Client: The target is a DUF2642 domain-containing protein from Bacillaceae: MTYSFLEEETIYNAMETNSSVSFYVFDHLALGETIITGKTIFIDYNNKHFRLVKDTTEEILYLPFSMISKITK

The starting antibody Fv, numbered sequentially along each chain, is: VH: QVQLQQPGAELVKPGASVKLSCKASGYTFTNLFMHWVKQRPGRGLEWIGRIYLLKGSAKYNEKFKSKATLTVDKPSSTAYMQLSSLTSEDSAVYYCARDGEGPFPGPGYWGQGTTVTVSS VL: QAVVTQESALTTSPGETVTLTCRSSTGVESYSSYMNWVQEKPDHLFTGLIGGMGIRAPGVPARFSGSLIGNKAALTITGAQTEDEAIYFCALNSKGVVVFGGGTKLTVL

Predicted starting complex, target first:
Amino acid sequence: MTYSFLEEETIYNAMETNSSVSFYVFDHLALGETIITGKTIFIDYNNKHFRLVKDTTEEILYLPFSMISKITK
Amino acid sequence: QVQLQQPGAELVKPGASVKLSCKASGYTFTNLFMHWVKQRPGRGLEWIGRIYLLKGSAKYNEKFKSKATLTVDKPSSTAYMQLSSLTSEDSAVYYCARDGEGPFPGPGYWGQGTTVTVSS
Amino acid sequence: QAVVTQESALTTSPGETVTLTCRSSTGVESYSSYMNWVQEKPDHLFTGLIGGMGIRAPGVPARFSGSLIGNKAALTITGAQTEDEAIYFCALNSKGVVVFGGGTKLTVL
Repeated sequence: MTYSFLEEETIYNAMETNSSVSFYVFDHLALGETIITGKTIFIDYNNKHFRLVKDTTEEILYLPFSMISKITK
Repeated sequence: QVQLQQPGAELVKPGASVKLSCKASGYTFTNLFMHWVKQRPGRGLEWIGRIYLLKGSAKYNEKFKSKATLTVDKPSSTAYMQLSSLTSEDSAVYYCARDGEGPFPGPGYWGQGTTVTVSS
Repeated sequence: QAVVTQESALTTSPGETVTLTCRSSTGVESYSSYMNWVQEKPDHLFTGLIGGMGIRAPGVPARFSGSLIGNKAALTITGAQTEDEAIYFCALNSKGVVVFGGGTKLTVL
């Protein structure tokens, strides 16, 4: 799973405007891809995850970079 | 630094209501949550609920759904918890605790608590 | 509703390594569940120590570390100090609901 500079720009722009993005996440336990939409709180490059508030549940999630295939606005 | 200011004590009568405040200094609107926690003498901590500071939407422990109401006033950076129909079982110390910002997840900042005493 | 279980008390000595444990009755291996550690010192002084999957809060000494594997979390104090004498609560956050453990009273003699 590759985090690109284009997806980085998408996330930074959304964080500046406090708007949501959609993360396409592969969950190995579910053996499938899910789409998680939320507002990114922090990008942790040292621990390699996104911390976000999921729009539908208003829960804090930790999404590892390695689980993410695509990020869209 | 984030600081949460709570009044030290509230003395109230049975059957009344009380509205506890939690004023944040250094607070800005963010995608963070304010939690409310009850502590009775010699007992552990009970989570009452949390409020999403951005939207004002709250989630409650089932035990407290009919007892507590959480609100936020964005202009004053103040969160509130109203406790209704007070009984002696509501005498406790009540804390607000905010999720950390930046790299730290979870409630990193705690108020010093408000001691509520319900007596006739 | 999950139940979170901690040792009621532990005793250690300055310079020793001590590990406090925290067990959930349900699993916590998803990206939507996590455990937090909070320290209570005298006069109701609460401080967040460890959050998420083991992230130390700003200003917390490096001797504190946390881990989370399955339904078990651990707080390790490497080289305990007398000022570490406190009550330590863990909290499970899952689906926006928080459940506290009963707390561990740590004595440092």

Consultant: All structures and outcomes here are computed predictions, judged where the two proteins meet, and none is measured.

Client: What happens with HC F33M + HC G102K? F33 rests against target V53, E58 and I60, and the backbone of G102 hydrogen-bonds to target R51.

Consultant: This variant ranks worse than the start. It yields no reliable binding geometry, so its contacts cannot be read. Lysine near target R51 might bring charge repulsion, but either substitution could be responsible.

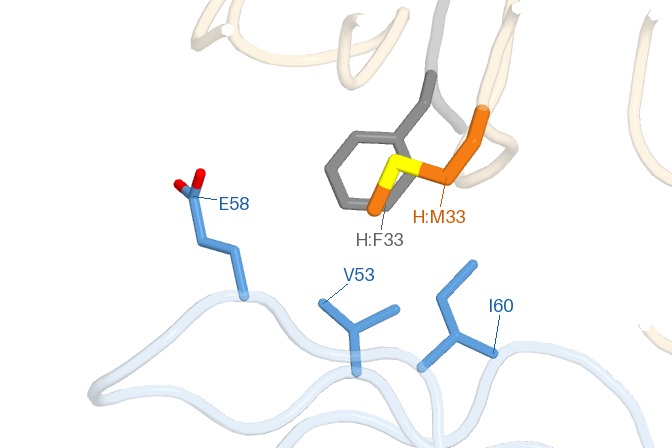
HC F33M beside target V53, E58 and I60, with the old side chain gray, the new one orange and target residues blue. Only one of the repeated predictions is pictured each time, with dashes for its possible hydrogen bonds; a bond that most other predictions lack is treated as absent in the text.

Client: What about HC F33H + LC E29I? That replaces the same phenylalanine, plus a glutamate with no consistent target contact.

Consultant: The pair is computed to be favorable and becomes the running best. H33 stays against target I60 and hydrogen-bonds to the E58 backbone, while LC I29 only grazes target L29. HC R50 now forms a salt bridge with target E58 and bonds to the T57 backbone instead of E58's. The HC G100 backbone gains a bond to target R51, and HC N31 leaves N18 and K39. Histidine plausibly suits an exposed strand edge by combining a ring with hydrogen bonding, though its contribution is not isolated.

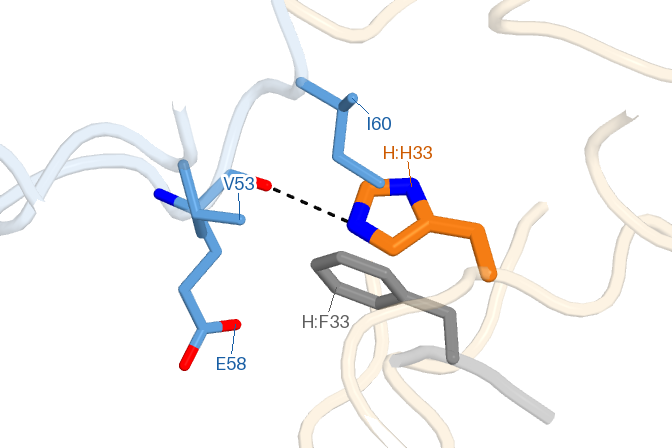
HC F33H with target V53, E58 and I60.

Client: And LC I55M? This CDR-L2 isoleucine lies against target Y62.

Consultant: It is superior by the score and is carried forward. Methionine keeps Y62 and also reaches target N47, probably because its longer, unbranched side chain can extend across the surface.

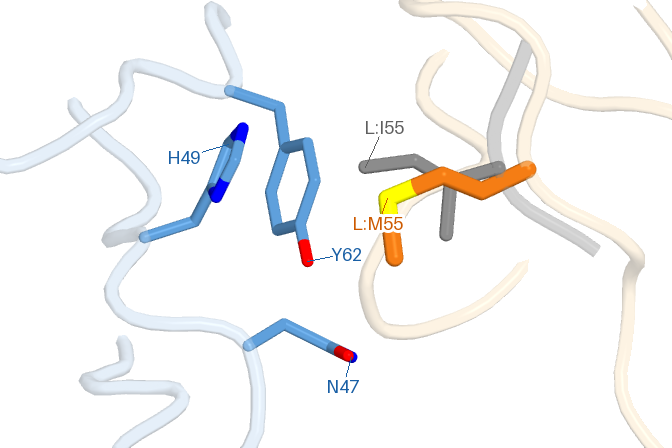
LC I55M with target N47, H49 and Y62.

Client: How does HC G102N + LC S30A fare? G102 has its backbone bond to target R51, and S30 skims target D27 and L29.

Consultant: It ranks far worse than the running best. N102 hydrogen-bonds to R51 and meets target F42, and LC A30 stays peripheral, but HC P105 loses target I60. Both variants replacing G102 fall behind, so CDR-H3 may need glycine's flexibility there, although each includes another substitution.

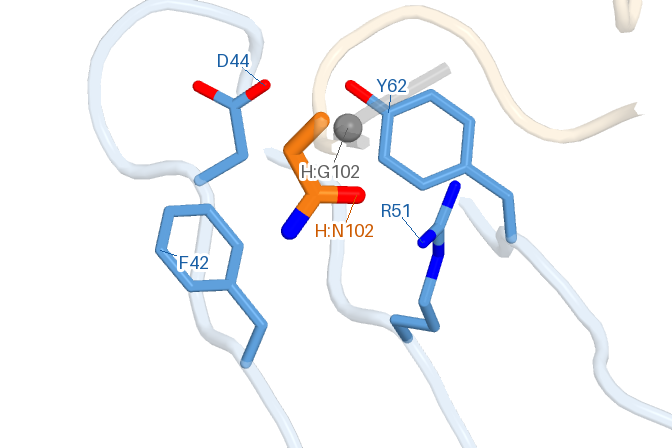
HC G102N with target F42, D44, R51 and Y62.

Client: What does HC F104Y do? That CDR-H3 phenylalanine has only a glancing contact with target R51.

Consultant: The substitution is computed to be unfavorable. Tyrosine engages R51 no more closely. HC P103 gains target F42, but HC P105 loses I60 and Y62, suggesting that the loop shifts away from a more useful surface.

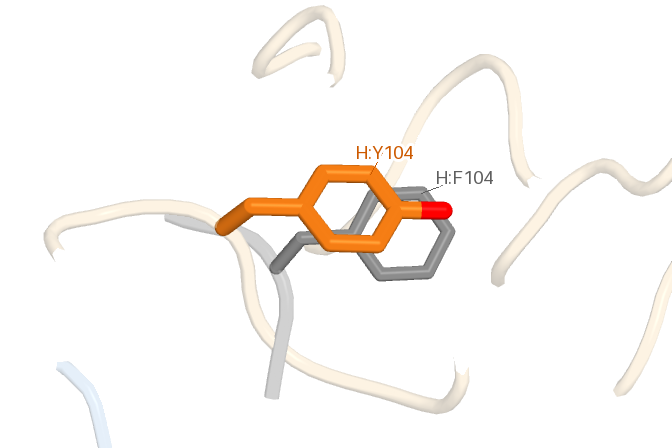
HC F104Y, with no target residue near enough to be drawn.

Client: Take HC N31R + LC S30Y. N31 now sits against target I41, and S30 is at the fringe near target D27 and L29.

Consultant: By the score, this is far inferior. R31 keeps I41 and hydrogen-bonds to target N18, while Y30 merely brushes L29. HC P103 gains target F42, but HC P105 loses I60 and Y62, and LC V28 loses L29. Added bulk at the rim may disturb the central fit. Both variants replacing S30 fare very poorly, though neither tests it alone.

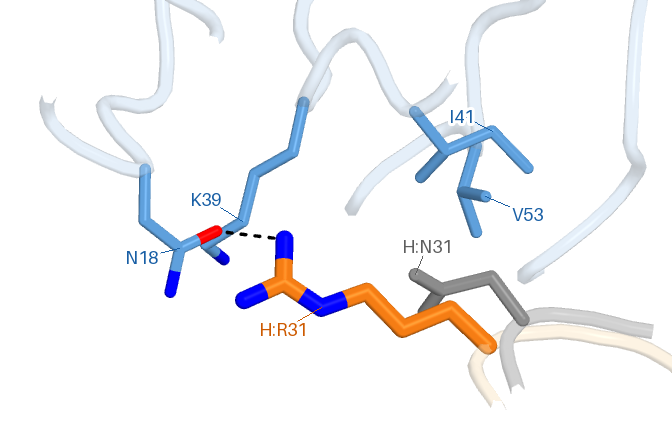
HC N31R with target N18, K39, I41 and V53.

Client: What about LC Y34H + LC S94A? Y34 hydrogen-bonds to the backbone of target I60, and S94 just grazes target E59.

Consultant: The result is computed to be strongly unfavorable. H34 makes no lasting target contact, A94 remains marginal, and HC P105 again loses I60. Histidine is probably too short to replace tyrosine's bond, although S94A may contribute.

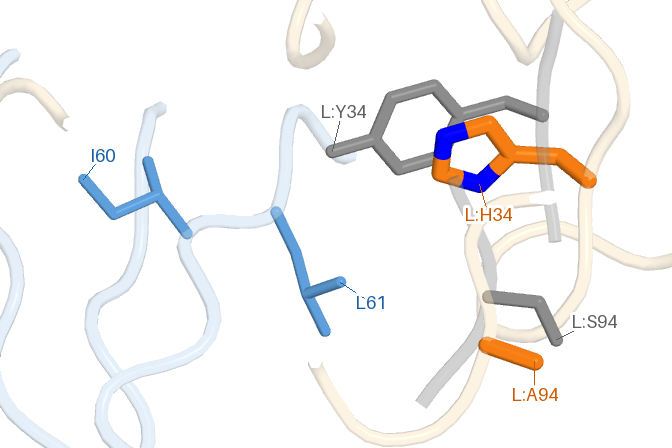
LC Y34H + LC S94A with target I60 and L61.

Client: And LC K95G? This CDR-L3 lysine hydrogen-bonds to target E59 through its backbone.

Consultant: It ranks about level, so the running best stands. Glycine makes the same backbone bond, which suggests the lysine side chain adds little.

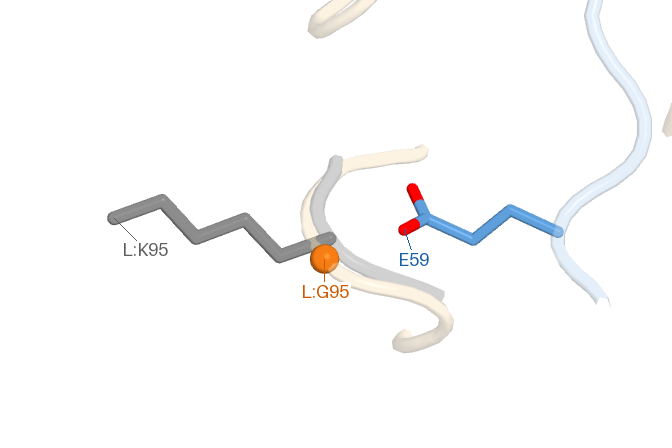
LC K95G with target E59.

Client: How about HC S57T, where the CDR-H2 serine hydrogen-bonds to target E58?

Consultant: It is computed to be neutral and is not adopted. Threonine retains the hydroxyl and the bond, and its extra methyl apparently finds nothing useful.

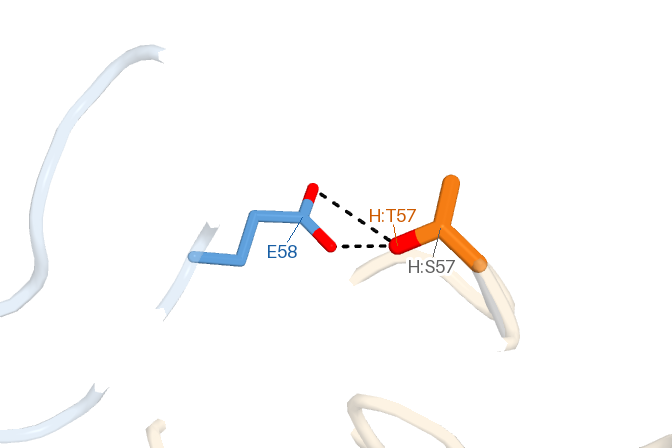
HC S57T with target E58.

Client: What comes of LC S32F? This CDR-L1 serine makes only faint contact with target L61.

Consultant: It ranks better and joins the running best. Phenylalanine settles against target V25, D27, I36, L61 and M67, and neighboring LC Y31 gains a hydrogen bond to target H49. The ring likely buries a mostly hydrophobic patch that serine is too small and polar to cover.

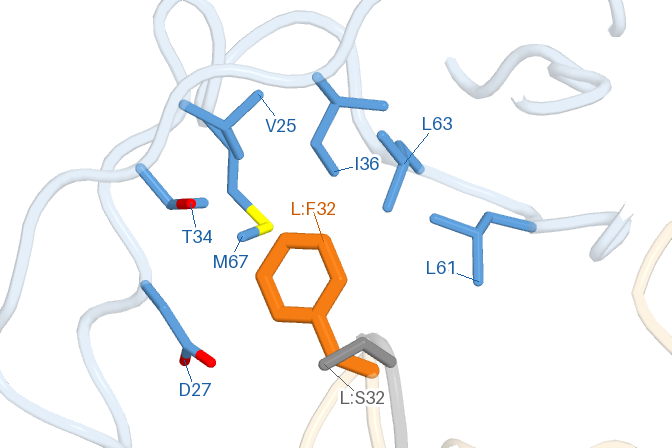
LC S32F with target V25, D27, T34, I36, L61, L63 and M67.

Client: Now HC K55R + HC P105I. K55 hardly reaches target E58 at this stage, and P105 lies on target I60 and Y62.

Consultant: This pair is superior by the score, and both are carried forward. R55 forms a salt bridge with E58. I105 keeps I60 and Y62 and adds target R51 and L61, although the LC G96 backbone loses a bond to target E59. Arginine's reach and isoleucine's broader nonpolar surface could both help, and the credit cannot be divided.

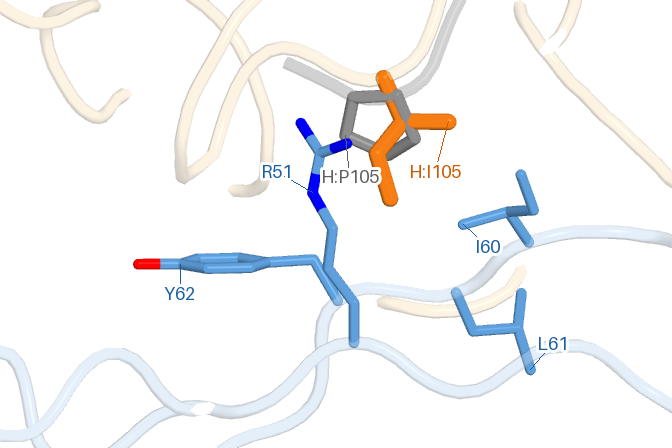
HC P105I with target R51, I60, L61 and Y62.

Client: What of HC L32N + HC G100R? L32 skims target R51 and I60, and the G100 backbone bonds to R51.

Consultant: Together they rank worse. Both positions keep their contacts, while LC Y31 loses its packing against target H49. The contacts explain little here, though another positive charge near R51 might be costly.

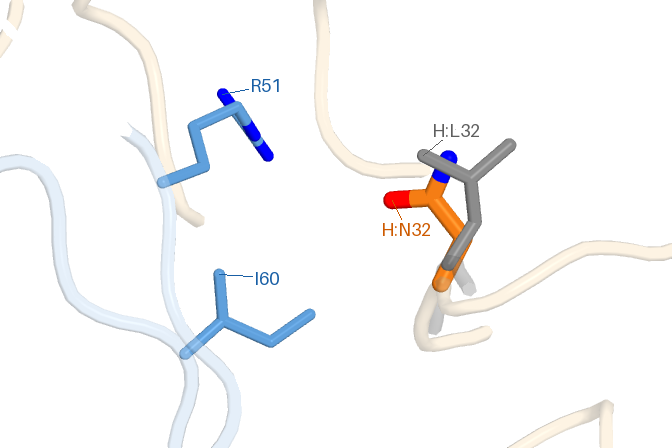
HC L32N with target R51 and I60.

Client: And LC K95G on the current running best, where K95 only brushes target E59?

Consultant: The score again shows no real difference, and lysine stays. Glycine brushes E59 too, consistent with a side chain that matters little.

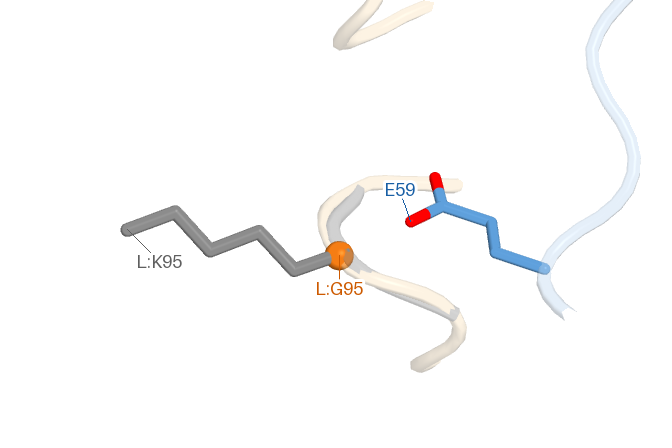
LC K95G with target E59.

Client: What about HC S57T in this background? S57 still bonds to target E58.

Consultant: It ranks roughly the same and is left out. The bond persists, so either small hydroxyl side chain seems adequate.

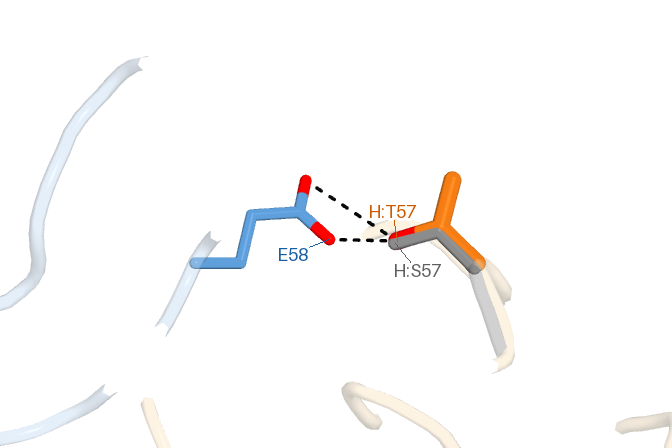
HC S57T with target E58.

Client: How does HC L32Y + LC F32L compare? HC L32 grazes target R51 and I60, while LC F32 covers target V25, I36, L61 and M67.

Consultant: The combination is computed to be about neutral and is not kept. HC Y32 remains marginal. LC L32 holds I36 and L61 but gives up V25 and M67. LC Y31 loses its packing against target H49, while LC S30 gains a hydrogen bond to D27. These changes may offset each other, so an aromatic ring is not clearly essential on this patch.

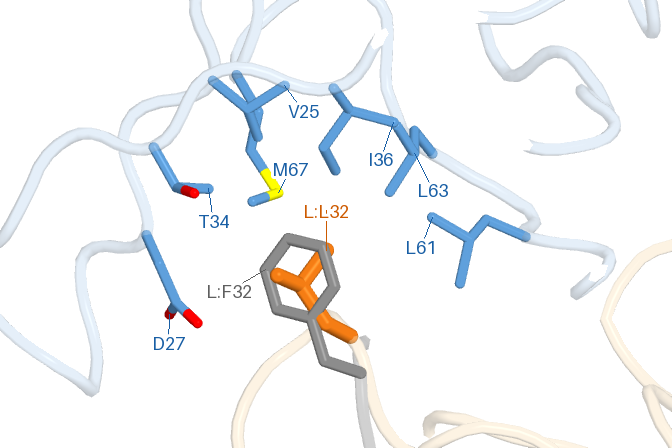
LC F32L with target V25, D27, T34, I36, L61, L63 and M67.

Client: And HC R55M + HC I105L? R55 pairs with target E58, and I105 contacts target R51, I60, L61 and Y62.

Consultant: This variant is inferior by the score. Uncharged M55 cannot form the salt bridge, and L105 loses R51 while keeping the rest. LC Y31 no longer packs against target H49, though LC G96 regains its bond to E59. The missing charge pair and leucine's different branching are both plausible causes.

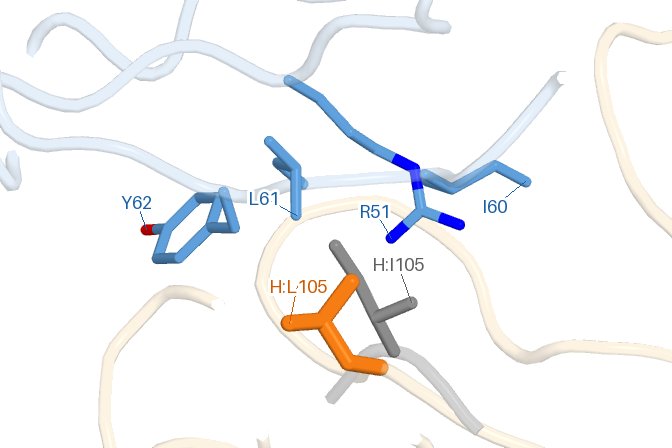
HC I105L with target R51, I60, L61 and Y62.

Client: Which design is best overall?

Consultant: The one carrying HC F33H + HC K55R + HC P105I + LC E29I + LC S32F + LC I55M. It ranks far better than the start, with a confidently predicted interface: VH: QVQLQQPGAELVKPGASVKLSCKASGYTFTNLHMHWVKQRPGRGLEWIGRIYLLRGSAKYNEKFKSKATLTVDKPSSTAYMQLSSLTSEDSAVYYCARDGEGPFIGPGYWGQGTTVTVSS VL: QAVVTQESALTTSPGETVTLTCRSSTGVISYFSYMNWVQEKPDHLFTGLIGGMGMRAPGVPARFSGSLIGNKAALTITGAQTEDEAIYFCALNSKGVVVFGGGTKLTVL

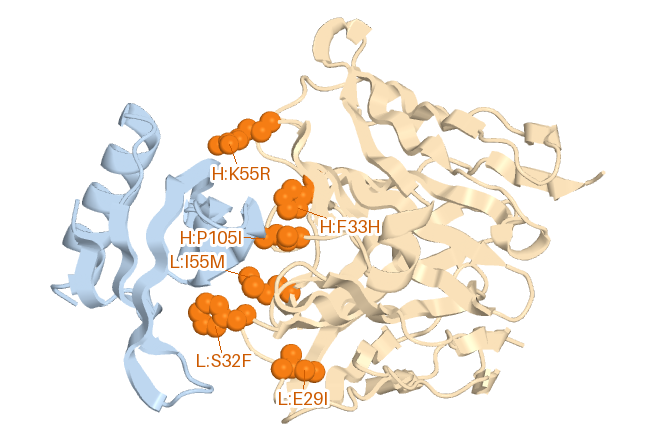
The final complex, with the target pale blue, the binder pale orange and side chains that differ from the start as orange spheres.

Client: What does this target want from a binder?

Consultant: The predictions favor a binder that covers the target strand from E58 to L63 with polar and nonpolar partners. Target E58 suits arginines at HC 50 and 55, a small hydroxyl side chain at HC 57, and histidine at HC 33 to meet its backbone. Target R51 takes backbone hydrogen bonds from HC G100, G102 and F104.

The surface around target I60, L61 and Y62 suits isoleucine at HC 105, with methionine at LC 55 extending toward N47 and H49. The target patch of V25, I36, L61 and M67 favors a large hydrophobe at LC 32, beside LC Y31, which bonds to H49.

The predictions argue against HC F104Y and, less certainly because those substitutions come in pairs, against replacing HC G100, HC G102, LC S30 or LC Y34. Above all, they disfavor trading CDR-H3's hold on target I60 and Y62 for new contacts at the rim.